The target is a DUF4911 domain-containing protein from Armatimonadota.

Target sequence: MWVYVRAGKTAFNLDHVSRMFVEETGSGAALKAEVAGKMQMIAYFDSKAEAQSAIEAILETRESGAAVFRL

Starting minibinder sequence: NLRLVYITKDVELWIILKPFKPDKDGNIVRKVNIHIEMYDDDGNFVDGSVKLTLDEKSKIVKAEKLEKYGELSDKNKKKVKKAIKEFVKKLQ

Modelled complex:
């Protein structure tokens, strides 16, 4: 499944992601992905709860068999 | 809130623009949360956080340098300040 990130106008393929996690910052919460052993930023949220809900929505959409998720 | 990414040759800014609201003194301001990602001259990943308060003309009236920002080198801080200034100017 492709994930389209509106904020950056970029997309990544979820099949190449080995890990997604949330990292809290002083100014919000970063949603990060591990691709080929490297962490990269994929989205930035105001709260940890929003970032965790985004992970849940990505996985739920993949489970439904969708080709694209828009974040 | 509006989520944006501003990318320069040196810096990647992950930005949350909050709506304009009156502050406790009645001034119309907006908050801006920024997560900074960059690589130093040695190729090492470094990051930091800043919160801005902008007035109605999108001029910076307050900046809070948060987690890890103070650990950036003076050279890297200069690159970050330049990128933030360029981004804020585009709001004007």

All structures and effects on binding described here were computed, and none has been checked by experiment.

## Round 1: Val5 and Asn33

Mutating the binder's Val5 to Ile and Asn33 to Glu sharply decreased predicted affinity. In the starting design, Val5 on strand 1 lay against target Ala7 and Gly8, while Asn33 on strand 4 hydrogen-bonded to target Asp46 and the backbone of Ser27. The variant could not be placed reliably on the target, and this round could not separate the two mutations. The starting design remained the parent, the best design so far.

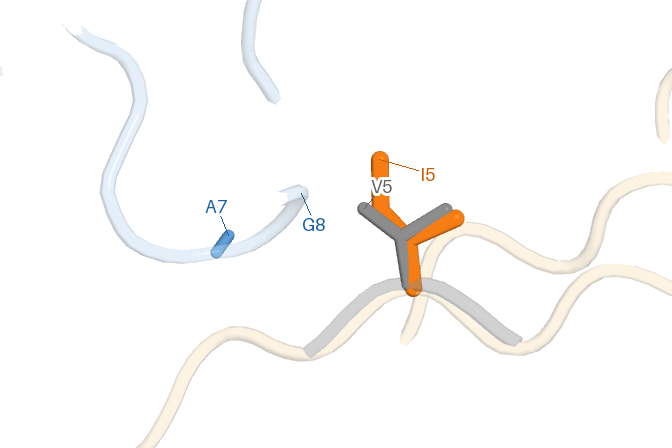
Val5 to Ile, overlaid on the parent's pose near target Ala7 and Gly8, with the old side chain gray, the new one orange and target residues blue. The close-ups each come from a single predicted structure, whose polar contacts are dashed; a bond that most other predictions lack is treated as absent in the text.

## Round 2: His35

His35 to Pro gave a far poorer predicted binder and was dropped. The histidine, on strand 4, had rested against target Thr25, Met41 and Tyr44. No dependable complex was obtained with proline, which probably both gave up that packing and disturbed the strand, since it has no backbone NH for sheet hydrogen bonding.

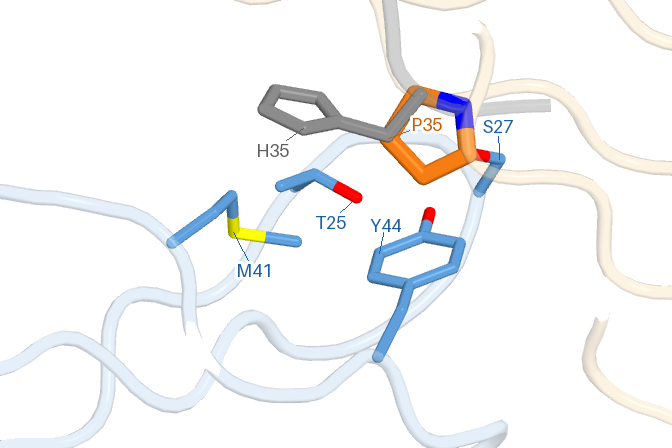
His35 to Pro, overlaid on the parent's pose, with target Thr25, Ser27, Met41 and Tyr44.

## Round 3: Ile7

With Ile7 to Arg, predicted affinity increased. The isoleucine on strand 1 had made no consistent contact with the target, whereas arginine hydrogen-bonded to the backbone of target Gly8, in a helix. A longer side chain tipped with hydrogen-bond donors apparently reached a partner that isoleucine could not use. This variant became the parent.

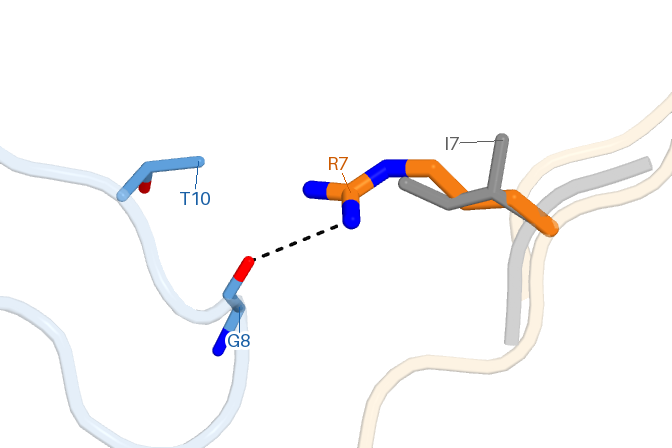
Ile7 to Arg, with target Gly8 and Thr10.

## Round 4: Ile16 and Ile34

Ile16 to Val together with Ile34 to Val left predicted affinity about the same, so the parent was kept. On strand 2, Val16 still met target Tyr44, Phe45 and Asp46. Position 34 bonded to target Ser27 through its own backbone, and valine preserved that bond. Both sites seemed to tolerate a slightly smaller branched side chain.

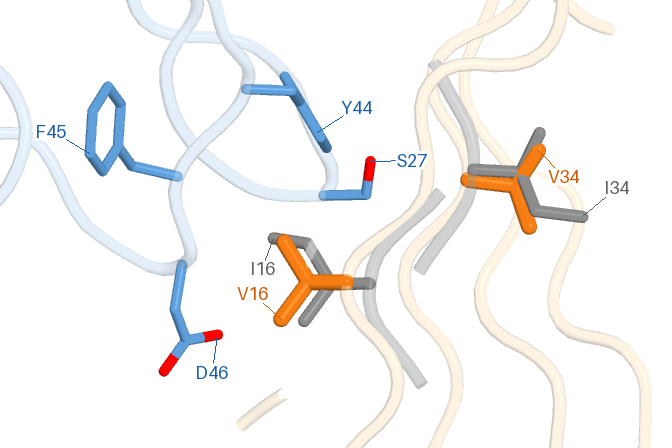
Ile16 to Val and Ile34 to Val, with target Ser27, Tyr44, Phe45 and Asp46.

## Round 5: Leu4 and Leu66

The variant carrying Leu4 to Trp and Leu66 to Tyr was inferior by the score and was set aside. Position 4 only grazed target Ala7 with either side chain. On strand 6, Leu66 had covered Gly26 and Ser27 in a target loop, but tyrosine retained only Gly26. The ring may have fitted that loop less well, although the bulky tryptophan could also have contributed.

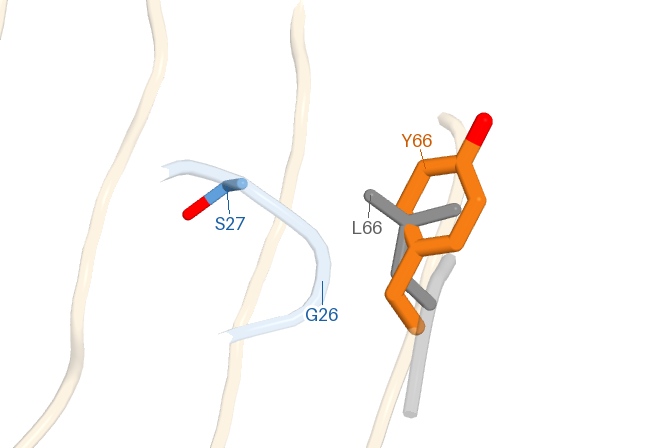
Leu66 to Tyr, with target Gly26 and Ser27.

## Round 6: Glu37

Glu37 to Tyr decreased predicted affinity. This strand 4 position kept its contact with target Met41 but traded a salt bridge to target Lys32 for a hydrogen bond to the backbone of target Met39. Lys32 now paired with binder Asp47, while also lying near the like charge of binder Lys68. The hydrogen bonds from binder Asn33 to target Asp46 and binder Ile34 to target Ser27 disappeared. The large ring may have shifted the interface unfavorably, and the parent stayed.

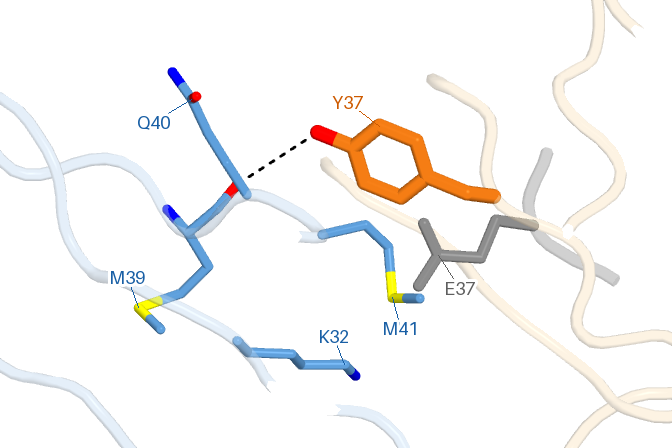
Glu37 to Tyr, with target Lys32, Met39, Gln40 and Met41.

## Round 7: Leu4

Leu4 to Val was roughly level with the parent by the score and was not adopted. Both side chains merely brushed target Ala7, suggesting that this strand 1 position contributed little to the interface.

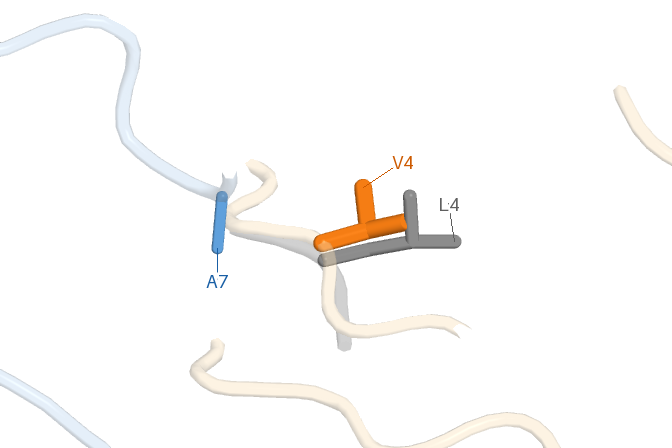
Leu4 to Val, with target Ala7.

## Round 8: Asn33

On its own, Asn33 to Glu made a far poorer predicted binder, with no reliable placement on the target. Asparagine's amide can donate hydrogen bonds, which suited target Asp46 and the Ser27 backbone. Glutamate is longer, cannot donate, and would probably bring a negative charge close to Asp46. This rejected mutation could account for the result of round 1, leaving the effect of Val5 to Ile unknown.

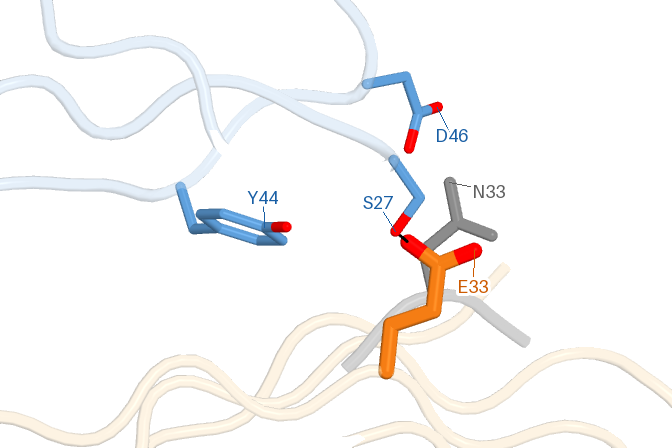
Asn33 to Glu, with target Ser27, Tyr44 and Asp46.

## Round 9: Val5 and Trp14

Predicted affinity decreased steeply when the binder's Val5 to Trp was combined with Trp14 to Met. From strand 2, Trp14 had spanned target Met41, Ile42, Ala43 and Tyr44. Methionine may have covered that strand poorly, or tryptophan at position 5 may have crowded target Ala7 and Gly8. The modeled complex was too uncertain to tell, and neither mutation was kept.

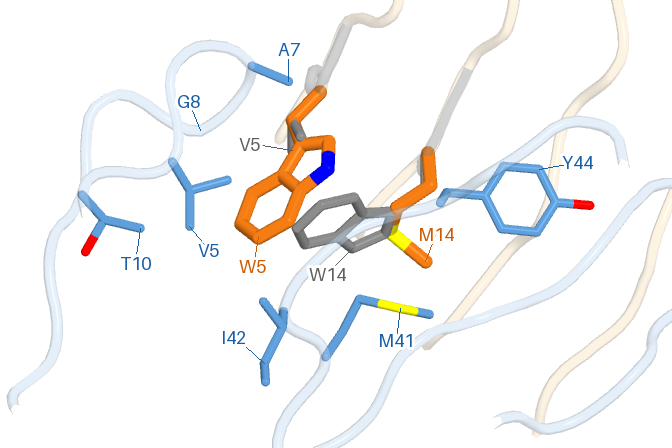
Binder Val5 to Trp and Trp14 to Met, with target Val5, Ala7, Gly8, Thr10, Met41, Ile42 and Tyr44.

## Round 10: Lys18 and Leu66

Lys18 to Arg with Leu66 to Ala produced a poorer predicted binder, leaving the parent in place. Arginine preserved the salt bridge from strand 2 to target Asp46. Alanine touched target Gly26 but no longer Ser27, which instead hydrogen-bonded to binder Ser49. Reduced packing on the loop was a plausible cause, as in round 5, but neither round changed Leu66 alone.

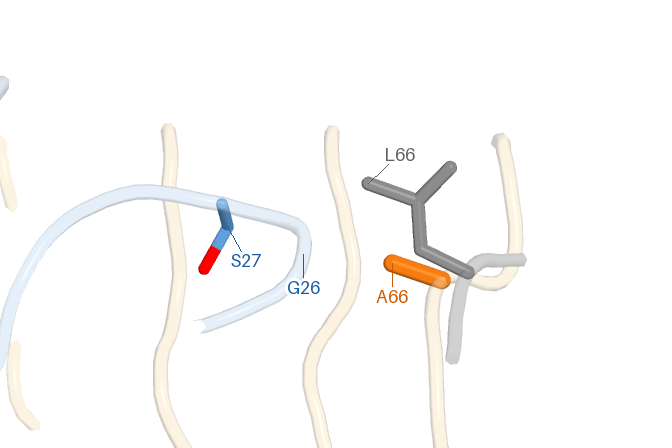
Leu66 to Ala, with target Gly26 and Ser27.

## Round 11: Ser49 and Glu67

Ser49 to Asp plus Glu67 to Gly increased predicted affinity, and both were carried forward. On strand 5, serine had simply rested against target Gly26. Aspartate nestled against target Thr25, Gly26 and Ser27, hydrogen-bonding to both hydroxyl groups and to the backbone of Gly26 and Ser27. Such a cluster of donors suits a carboxylate.

Position 67, in a binder loop, made only marginal contact before and after. Elsewhere, binder Asp47 no longer sat close to the like-charged target Glu23, and binder Leu66 lost its contact with Ser27, which was evidently dispensable here. The new hydrogen bonds offered the likeliest explanation, though the gain belonged to the pair.

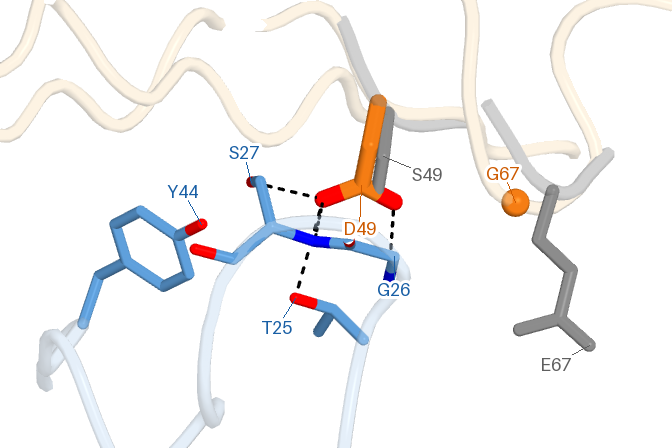
Ser49 to Asp and Glu67 to Gly, with target Thr25, Gly26, Ser27 and Tyr44.

## Round 12: Trp14 and Tyr69

Combining Trp14 to Tyr with Tyr69 to Trp made little difference to predicted affinity, and the parent was retained. Tyr14 held on to target Met41 and Tyr44 but not Ile42 or Ala43, and binder His35 lost touch with Met41. Loop position 69 had no persistent target contact in either form. A smaller aromatic ring thus seemed adequate at position 14.

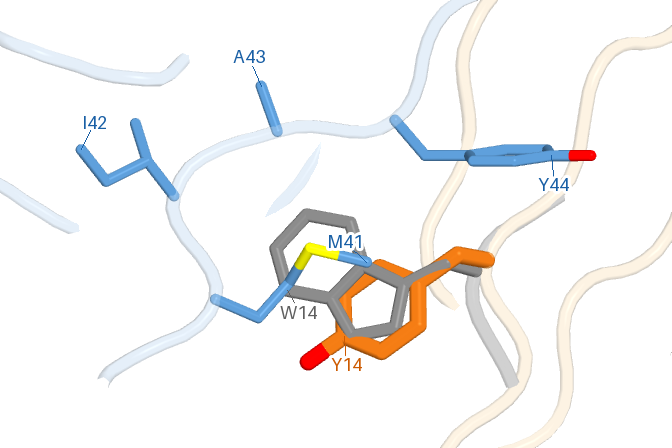
Trp14 to Tyr, with target Met41, Ile42, Ala43 and Tyr44.

## Round 13: Phe45

Changing the binder's Phe45 to Arg gave a comparable predicted binder, which was not taken forward. In this comparison, the strand 5 phenylalanine had no stable target contact, and arginine only skimmed target Met41. The added charge apparently found no useful partner.

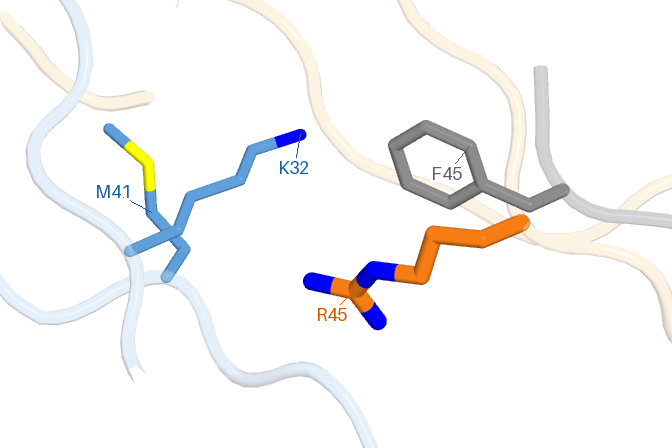
Binder Phe45 to Arg, with target Lys32 and Met41.

## Round 14: Glu37

Glu37 to Ala was superior by the score and gave the new parent. By this stage glutamate lay against target Met41 without its earlier salt bridge, and alanine hardly reached Met41. New contacts appeared elsewhere: binder Asn1 hydrogen-bonded to target Asp46, binder Trp14 met target Val5, and binder Tyr39 met target Lys38.

In exchange, binder Arg3 left target Phe45, and the bonds from binder Asn33 to target Asp46 and binder Ile34 to target Ser27 were lost. Those bonds had also vanished in round 6, so their loss alone explained neither outcome. The small side chain may have let the binder settle into a more favorable position.

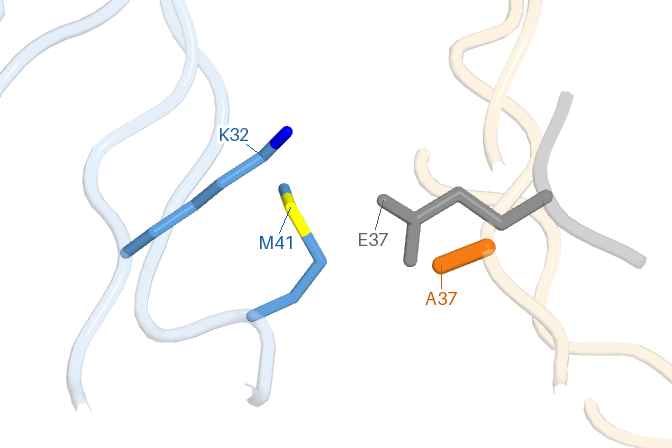
Glu37 to Ala, with target Lys32 and Met41.

## Round 15: Ala37

Ala37 to Leu decreased predicted affinity, so alanine stayed. Leucine restored packing against target Met41 and reversed the other contact changes of round 14, including the gains at binder Asn1, Trp14 and Tyr39. Taken with the glutamate and tyrosine variants, this suggested that small size mattered more here than direct contact with Met41.

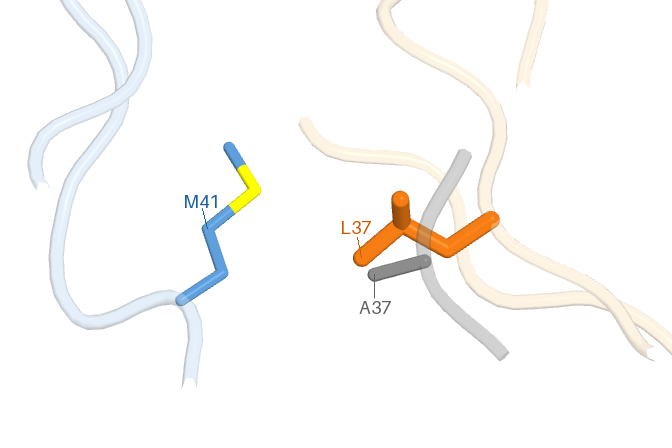
Ala37 to Leu, with target Met41.

## Round 16: Ile15

Ile15 to Leu left predicted affinity essentially unchanged and was not kept. Either residue on strand 2 made only glancing contact with target Tyr44. Binder His35 gained a contact with target Ala30, without evident benefit.

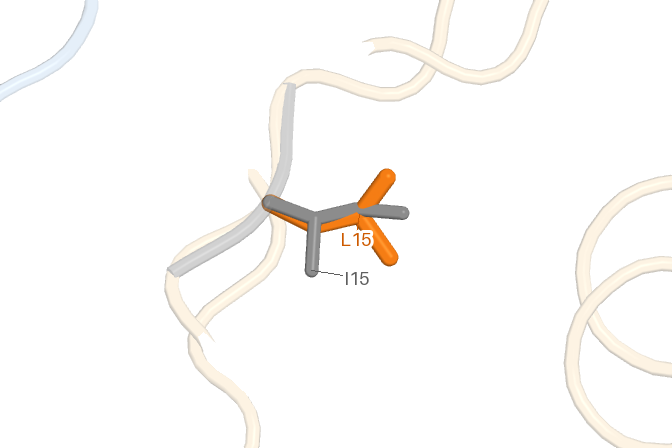
Ile15 to Leu, with no target residue near enough to be drawn.

## The resulting design and the target's preferences

The best design overall came from round 14 and carried Ile7 to Arg, Glu37 to Ala, Ser49 to Asp and Glu67 to Gly. It was a far better predicted binder than the start, with a confidently modeled interface.

Final sequence: NLRLVYRTKDVELWIILKPFKPDKDGNIVRKVNIHIAMYDDDGNFVDGDVKLTLDEKSKIVKAEKLGKYGELSDKNKKKVKKAIKEFVKKLQ

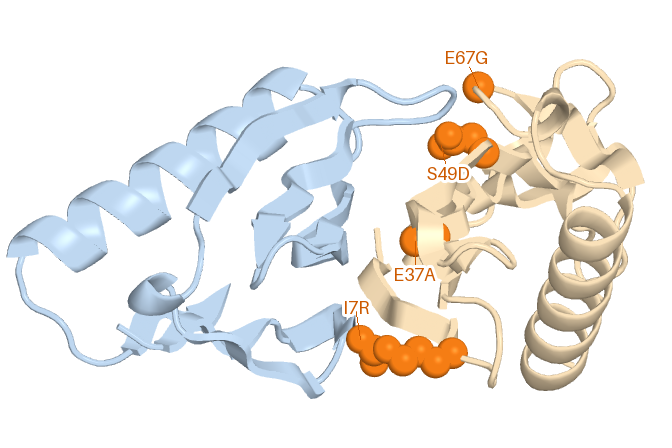
The final complex, with the target pale blue, the binder pale orange and side chains that differ from the start as orange spheres.

Along the target's Met41 to Asp46 stretch, the predictions favored an aromatic ring at binder position 14, a branched hydrophobic residue at 16 and histidine at 35, with a positive charge at 18 facing Asp46. At the target's Thr25 to Ser27 loop, they favored a hydrogen-bond-accepting aspartate at binder position 49 (tested only alongside Gly67), a neutral amide at 33 and, less certainly, leucine at 66. Near target Ala7 and Gly8, binder Val5 supplied compact packing and Arg7 a long hydrogen-bond donor. In the final model, binder Tyr39 and Phe45 also rested on the target's Lys32, Lys38 and Met39 patch, while binder Arg3 and Asp47 formed salt bridges with target Glu50 and Lys32, respectively.

The predictions also favored keeping binder position 37 small. They argued most strongly against glutamate at 33, proline at 35, and tryptophan at 5 combined with methionine at 14.